# A minibinder against a WXG100 family protein

The target was a WXG100 family type VII secretion target from Micromonosporaceae.

Target sequence: MSQPTYRYDPESIVLGMAAIKAAHNRIDDALDALERYADTQLQSWDGDTRQKYNEYKLRWDQSVNNMKDIMVNGAIPSLQRILDNYDHTERINASGWQQG

Starting binder: RDRDRDRDRDRDRDRRARRVFRRRLQEIIDDADEIGDEIRYYLGRDDNPGSRRQADRFTRALDRPRGVFREAREFL

This is the structural model for those sequences.
């Protein structure tokens, strides 16, 4: 049985998944840093500004969590399936995004 | 107490805080776009239609936080 034509090499996909994880981690770090900075600065601002910031924070927490859910439950498993197809023929390990 | 000095320090603090917020919000937008680019590159071009649906689903899911970050950046 002939193998399907590979669109990308498996190392490229592994690097892509690593880039996704790194960018996701940078987003988490940037949001944490933003929140800590806000705690030190926005309390000295007027109450309207602080309230508006809290509204944006609620919205981006919600939307980022939804984006992460779709990534973890949809996009990452699909990338893993592509790697599993290569691994079936070449045994490539795409660790880092397996189970929590 | 010197009111002009206190106002200048408050204004400088506000200006610095706004620059920090804008910079970090832009970094978040850029990182989210990087995730989207990687997902579209691999899944959006895959022969499996399930992969393409997941790339579309993620792209739509990315639009909302991107918009929220841009609104916040414009407000701040």
């Amino acid at each position: 049985m002939s193998q399907p034509t590979y669109r990308y090499d498996p190392e490229s996909i592994v690097l892509g998944m690593a880039a996704i994880k790194a960018a996701h981690n940078r987003i988490d770090d940037a949001l944490d840093a933003l929140e800590r900075y806000a705690d030190t600065q926005l309390q000295s601002w007027d109450g309207d500004t602080r309230q508006k910031y809290n509204e944006y924070k609620l919205r981006w927490d919600q939307s980022v969590n939804n984006m992460k859910d779709i990534m973890v439950n949809g996009a990452i498993p699909s990338l893993q399936r592509i790697l599993d197809n290569y691994d079936h023929t070449e045994r490539i390990n795409a660790s880092g995004w397996q189970q929590g | 107490r010197d009111r002009d000095r206190d106002r200048d320090r408050d204004r400088d603090r506000d200006r610095r805080a706004r620059r920090v917020f804008r910079r970090r919000l832009q970094e978040i937008i850029d990182d989210a776009d990087e995730i989207g680019d990687e997902i579209r590159y691999y899944l959006g071009r895959d022969d499996n239609p399930g992969s393409r649906r997941q790339a579309d689903r993620f792209t739509r899911a990315l639009d909302r936080p991107r918009g929220v970050f841009r609104e916040a950046r414009e407000f701040l």

All structures and binding effects described here were computed rather than measured.

## The two helices and their connecting loop

The first variant made the binder swaps F21→L, N48→H and P65→A. F21, in the first helix, lay against target L34, Y37, A38 and W45. N48, in the loop, had no lasting contact, and P65, in the second helix, met target S63 and M67. The variant ranked better and became the working design. The binder shifted, with L21 keeping the same partners, H48 reaching target I82 and Y86, and A65 grazing target S63. Removing proline may have steadied the helix, although no swap was tested alone.

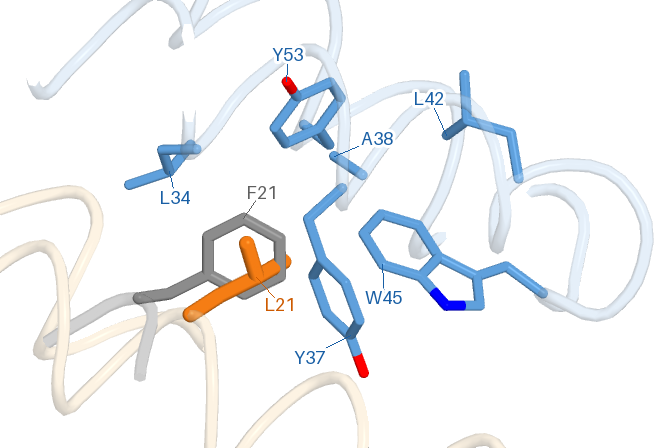
F21→L, with the old side chain in gray, the new in orange, and target residues including L34, Y37 and W45 in blue. Only one of the repeated predictions is pictured each time, with dashes for its possible hydrogen bonds; a bond that most other predictions lack is treated as absent in the text.

Next came R45→Y, D46→S and F58→I. R45 had formed a salt bridge with target D9, D46 had hydrogen-bonded to target Y86 and the D9 backbone, and F58 had touched target I20, A23, M67 and M71. Computed binding held level, and the swaps were dropped. Y45 and S46 only skimmed the target, while I58 met target I20, M71 and A75. The lost polar bonds apparently contributed little on balance.

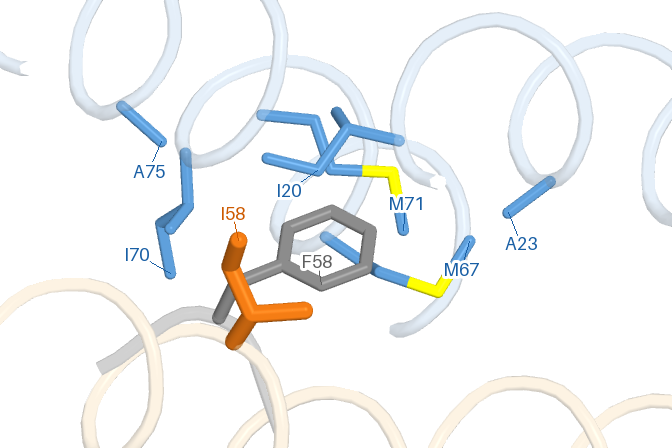
F58→I among target I20, M67, M71 and A75.

V20→Y, H48→M and E71→W altered three separate sites. V20 rested on target Y37, H48 on target I82 and Y86, and E71 on target Y56 while pairing with target R59. This variant scored far below the working design and was discarded. It could not be placed reliably on the target, so no contacts were available to explain the loss.

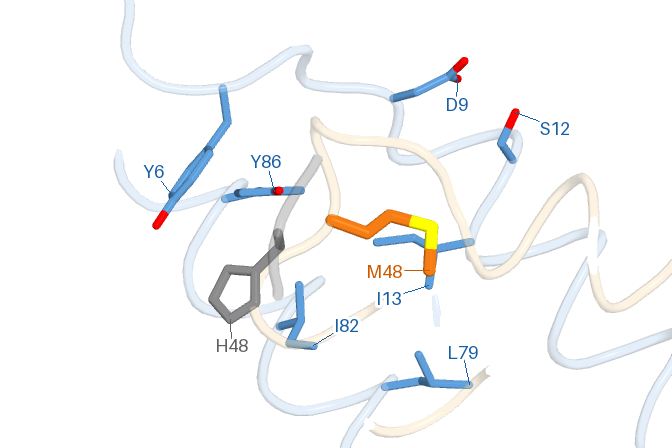
H48→M near target I13, I82 and Y86, with the variant laid onto the earlier design's pose.

D14→E and D46→A changed opposite ends of the first helix's binding face. D14 had only brushed target W45, whereas D46 touched target I13 besides making its hydrogen bonds. The calculation favored the pair, and both were kept. E14 lay against target W45 and hydrogen-bonded to the backbone of target D46, while binder A46 retained only target I13. Glutamate's longer reach may have helped, as may removing a charge from beside a hydrophobic residue.

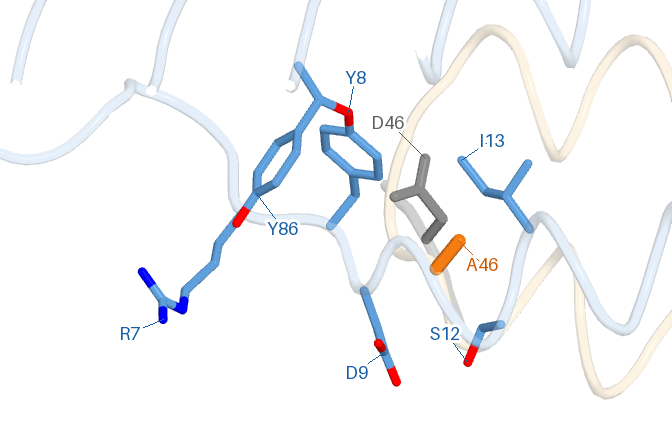
D46→A beside target D9, I13 and Y86.

Another variant combined Y42→A, A46→V and A72→I. Y42 had covered target L15 and G16, A46 met target I13, and A72 sat against target Y56 and W60. Computed binding went down sharply, and the working design stood. V46 and I72 found no new partners, and A42 hardly reached the target. Glycine leaves a hollow on a helix that a ring can fill, so losing tyrosine was a plausible cause, though crowding at the other sites was also possible.

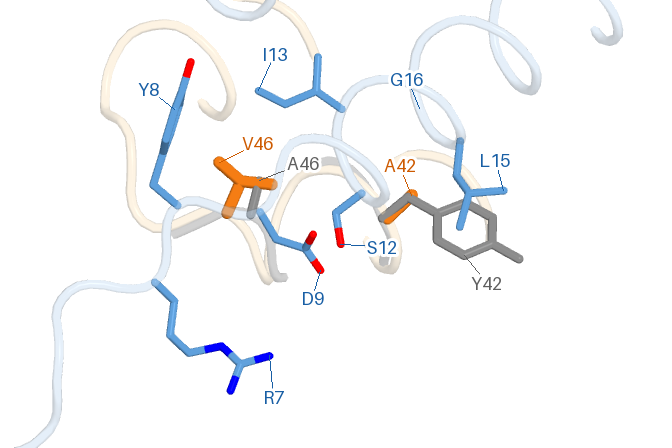
A46→V and Y42→A opposite target S12, I13, L15 and G16.

E14→H, H48→Y and A61→M replaced residues that contacted target W45 and D46, target Y8 and I82, and target M67, respectively. The result was far inferior by the score and was set aside. H14 lacked the backbone hydrogen bond, Y48 kept only target I82, and M61 merely grazed target I70. Each site lost something, so the cost may have been shared.

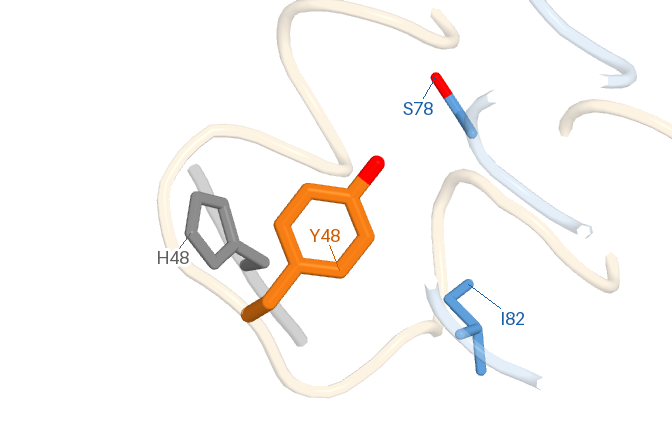
H48→Y near target S78 and I82, with the old binder laid onto the new pose.

## Around target W45 and the helix leading to it

Binder R18 and the terminal L76 both leaned on target W45 before the swaps R18→F and L76→S. The variant ranked far worse and was not kept. F18 touched target W45 and T49, but S76 made no lasting contact, and binder E14 came close to the likewise negative target D46. Lost leucine packing and charge repulsion could both have contributed.

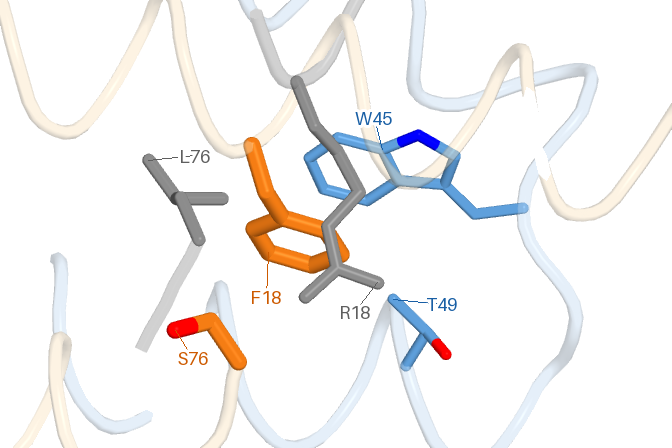
R18→F and L76→S with target W45 and T49.

R24→Q, I28→T and E71→R followed. R24 had lain along target L34 and Y37 and hydrogen-bonded to the target A33 backbone. I28 touched target I27, A30 and L31, and E71 paired with target R59. The score was about unchanged, and the working design remained. Q24 kept only target L34, T28 only target I27, and R71 only target Y56. Either the lost contacts mattered little, or a new backbone bond between binder A46 and target D9 offset them.

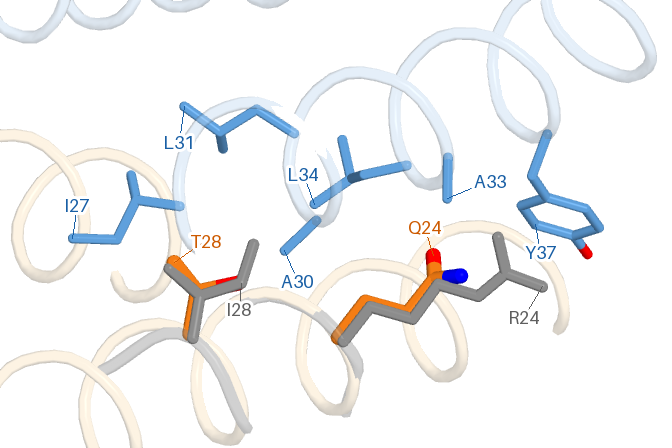
I28→T and R24→Q along target I27, A30, L34 and Y37.

A17→Y enlarged a residue tucked against target Y37, Q41 and W45, while F75→L shrank one spanning target T49, K52 and Y56. The calculation disfavored this variant, and it was dropped. Y17 hydrogen-bonded to target Q41, but binder E14 and R18 lost their packing against target W45, and L75 reached only target Y56. The new bond probably could not repay the lost packing.

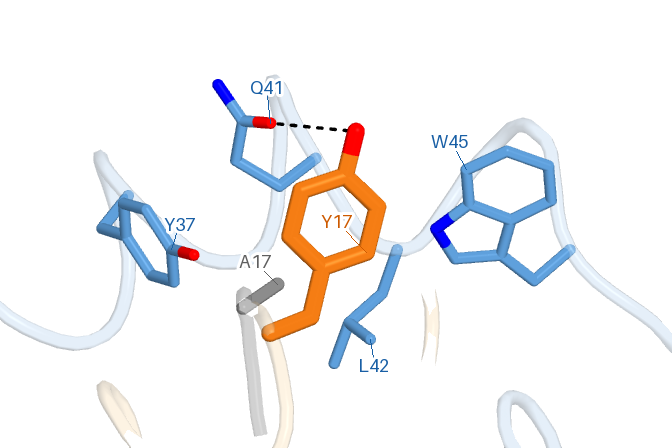
A17→Y beside target Y37, Q41 and W45.

## The face around target W60 and M67, and its edges

A17→S, A32→L and V68→N were made together. A17 still sat beside target W45, A32 scarcely reached target I27, and V68 rested on target R59 and W60. Computed binding went up, and all three entered the working design. S17 hydrogen-bonded to target W45, and L32 bridged target I27 and M67. N68 kept valine's partners while bonding to target S63 and the R59 backbone. The gain plausibly came from filling space and adding hydrogen bonds with compact side chains, but the shares could not be separated.

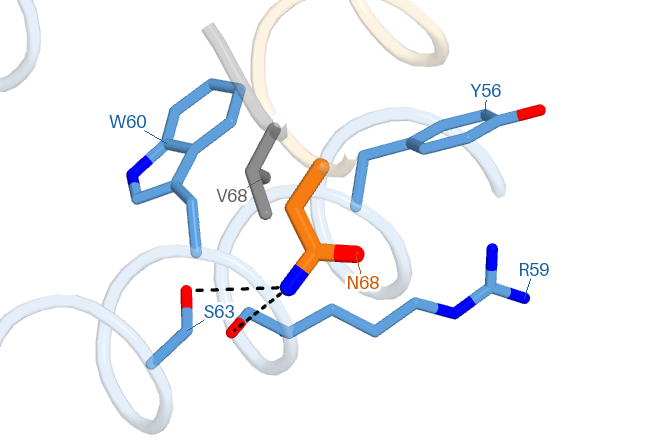
V68→N with target R59, W60 and S63.

The swaps L25→E, I35→R and R57→K involved a leucine on target L34 and W60, an isoleucine on target A23 and I27, and an arginine on target I70. The variant ranked alongside the working design and was not adopted. E25 hydrogen-bonded to target Y53, R35 approached the positive target R26, and K57 stayed on target I70. New attraction and new repulsion may have cancelled.

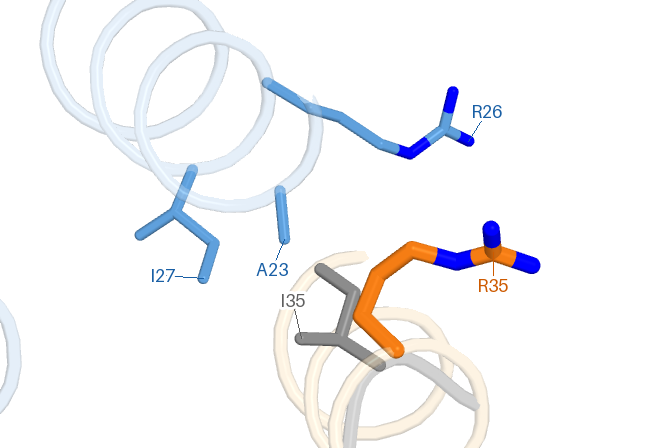
I35→R near target A23, R26 and I27.

F58→W and A61→S changed neighbors on the second helix that both touched target M67, with F58 also meeting target M71. The pair scored below the working design and was rejected. W58 spread across more of the target and hydrogen-bonded to its H24, and S61 stayed on target M67, but binder L32 lost that methionine. The bulky ring may have displaced useful packing, or serine may have suited the nonpolar patch poorly.

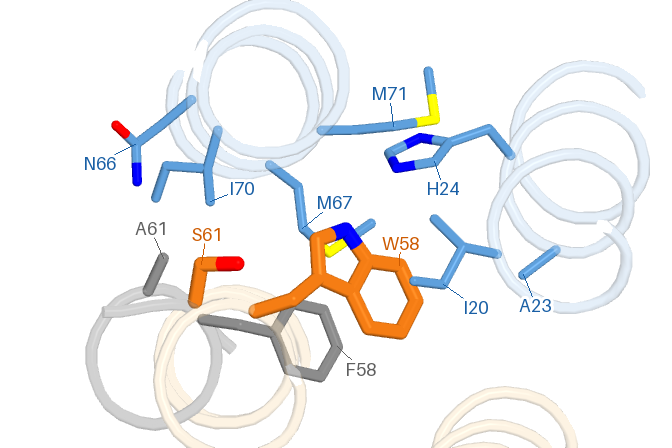
F58→W and A61→S among target I20, H24, M67 and M71.

S17→F and F75→W put larger rings where serine had bonded to target W45 and phenylalanine had covered target T49, K52 and Y56. The calculation showed no clear preference, so neither was retained. F17 added target A38 and L42, and W75 added target Y53. However, binder positions 13, 14 and 17 lost hydrogen bonds, which perhaps balanced the wider packing.

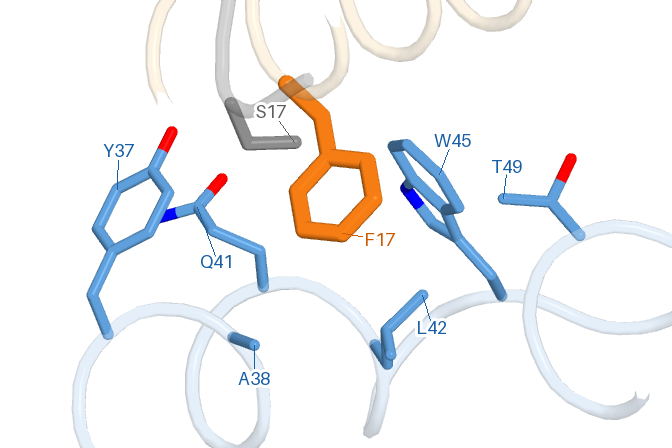
S17→F against target Y37, A38, Q41, L42 and W45.

Before L62→I and F69→W, binder L62 touched target M67, and F69 nestled among target L31, W60 and V64. Computed binding fell steeply, leaving the working design in place. I62 kept its partner, but W69 lost target L31, and binder A65 and N68 lost packing on target S63 and R59, respectively. Tryptophan may have been too large for the site, although isoleucine's branching near the backbone could also have disturbed the helix.

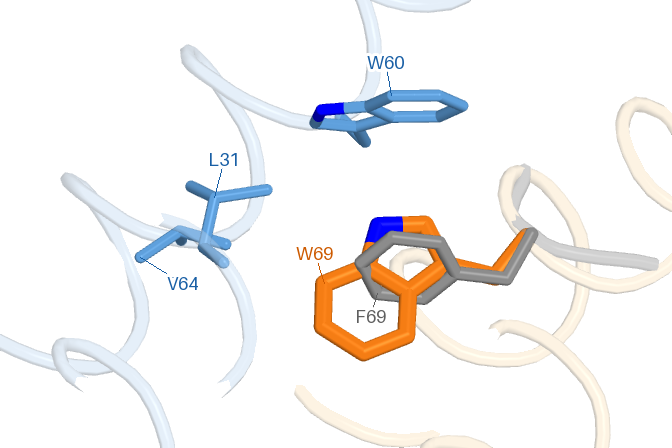
F69→W among target L31, W60 and V64.

F58→I returned, now with R64→K. F58 lay on target M67 and M71, while R64 only brushed target S63 and N66. The variant scored about the same and was not carried forward. I58 met target I20, M71 and A75, and K64 remained peripheral. Together with the earlier isoleucine variant, this suggested that position 58 did not need an aromatic ring.

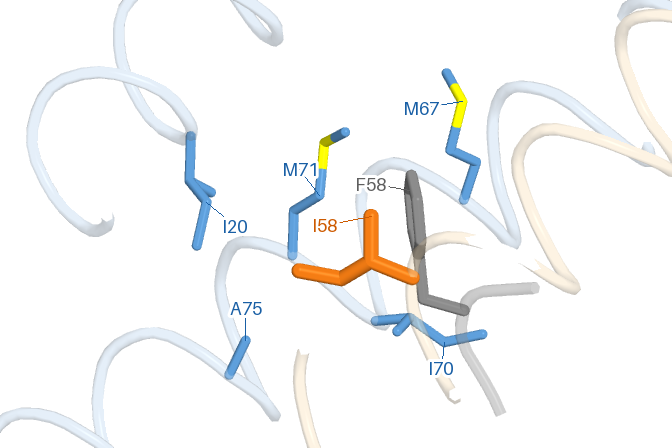
F58→I beside target I20, M67, M71 and A75.

L25→F, L43→V and S51→N were then combined. L25 contacted target L34 and W60, L43 contacted target A75 and L79, and S51 lay loosely by target S78, L79 and I82. The variant was strongly disfavored by the calculation and was abandoned. F25 gained no partners, V43 only grazed target L79, and N51 hydrogen-bonded to target S78. Binder R13 and E14 also lost hydrogen bonds. Valine's shorter reach, or a displacement caused by the new ring, might have been responsible.

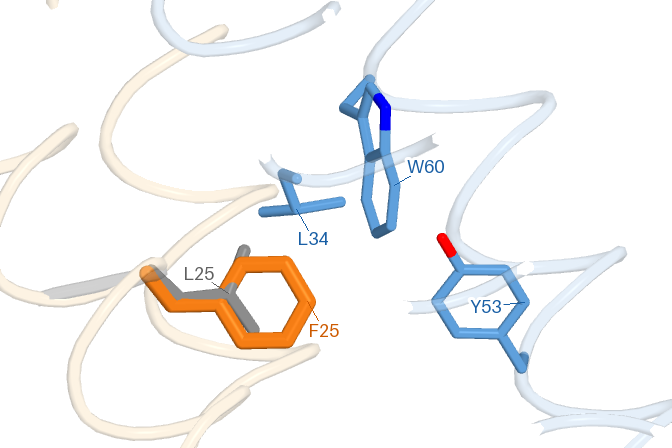
L25→F near target L34, Y53 and W60.

## The interface as a whole

The best design carried D14→E, A17→S, F21→L, A32→L, D46→A, N48→H, P65→A and V68→N. It ranked far better than the starting binder, and its interface was predicted with confidence.

Final binder: RDRDRDRDRDRDRERRSRRVLRRRLQEIIDDLDEIGDEIRYYLGRADHPGSRRQADRFTRALDRARGNFREAREFL

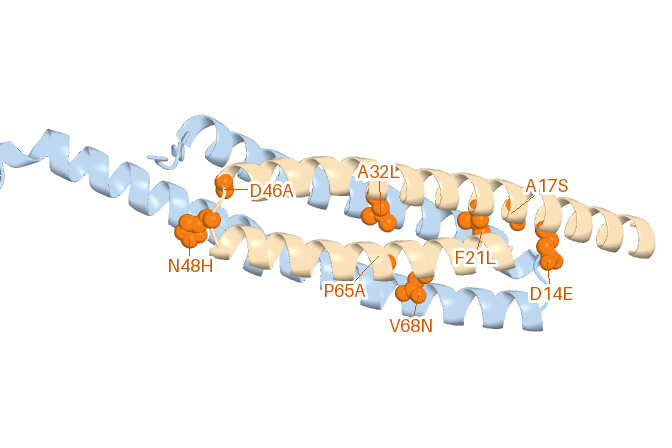
The final complex, with the target in pale blue, the binder in pale orange, and side chains that differ from the start as orange spheres.

The predictions favored a hydrophobic center of moderately sized side chains. Binder L21, L25, L32, F58 and F69 covered target I27, L31, L34, W60, M67 and M71, with isoleucine tolerated at 58 and even glutamate at 25. At one end, the favored designs kept Y42's ring over target G16, L43 against target L79 and H48 against target I82. At the other, they kept F75 on target Y56 and L76 on target W45. Polar E14, S17 and N68 supplied hydrogen bonds, and alanine sufficed at 46 and 65, whereas the salt bridges from 45 and 71 appeared dispensable.

Because swaps came in groups, the cautions remained tentative. The calculation disfavored variants with tryptophan at binder position 58 or 69, those replacing H48 with methionine or tyrosine, and those with smaller side chains at 42, 43, 75 or 76. It generally preferred modest additions that preserved neighboring contacts to bulk that merely touched more of the target.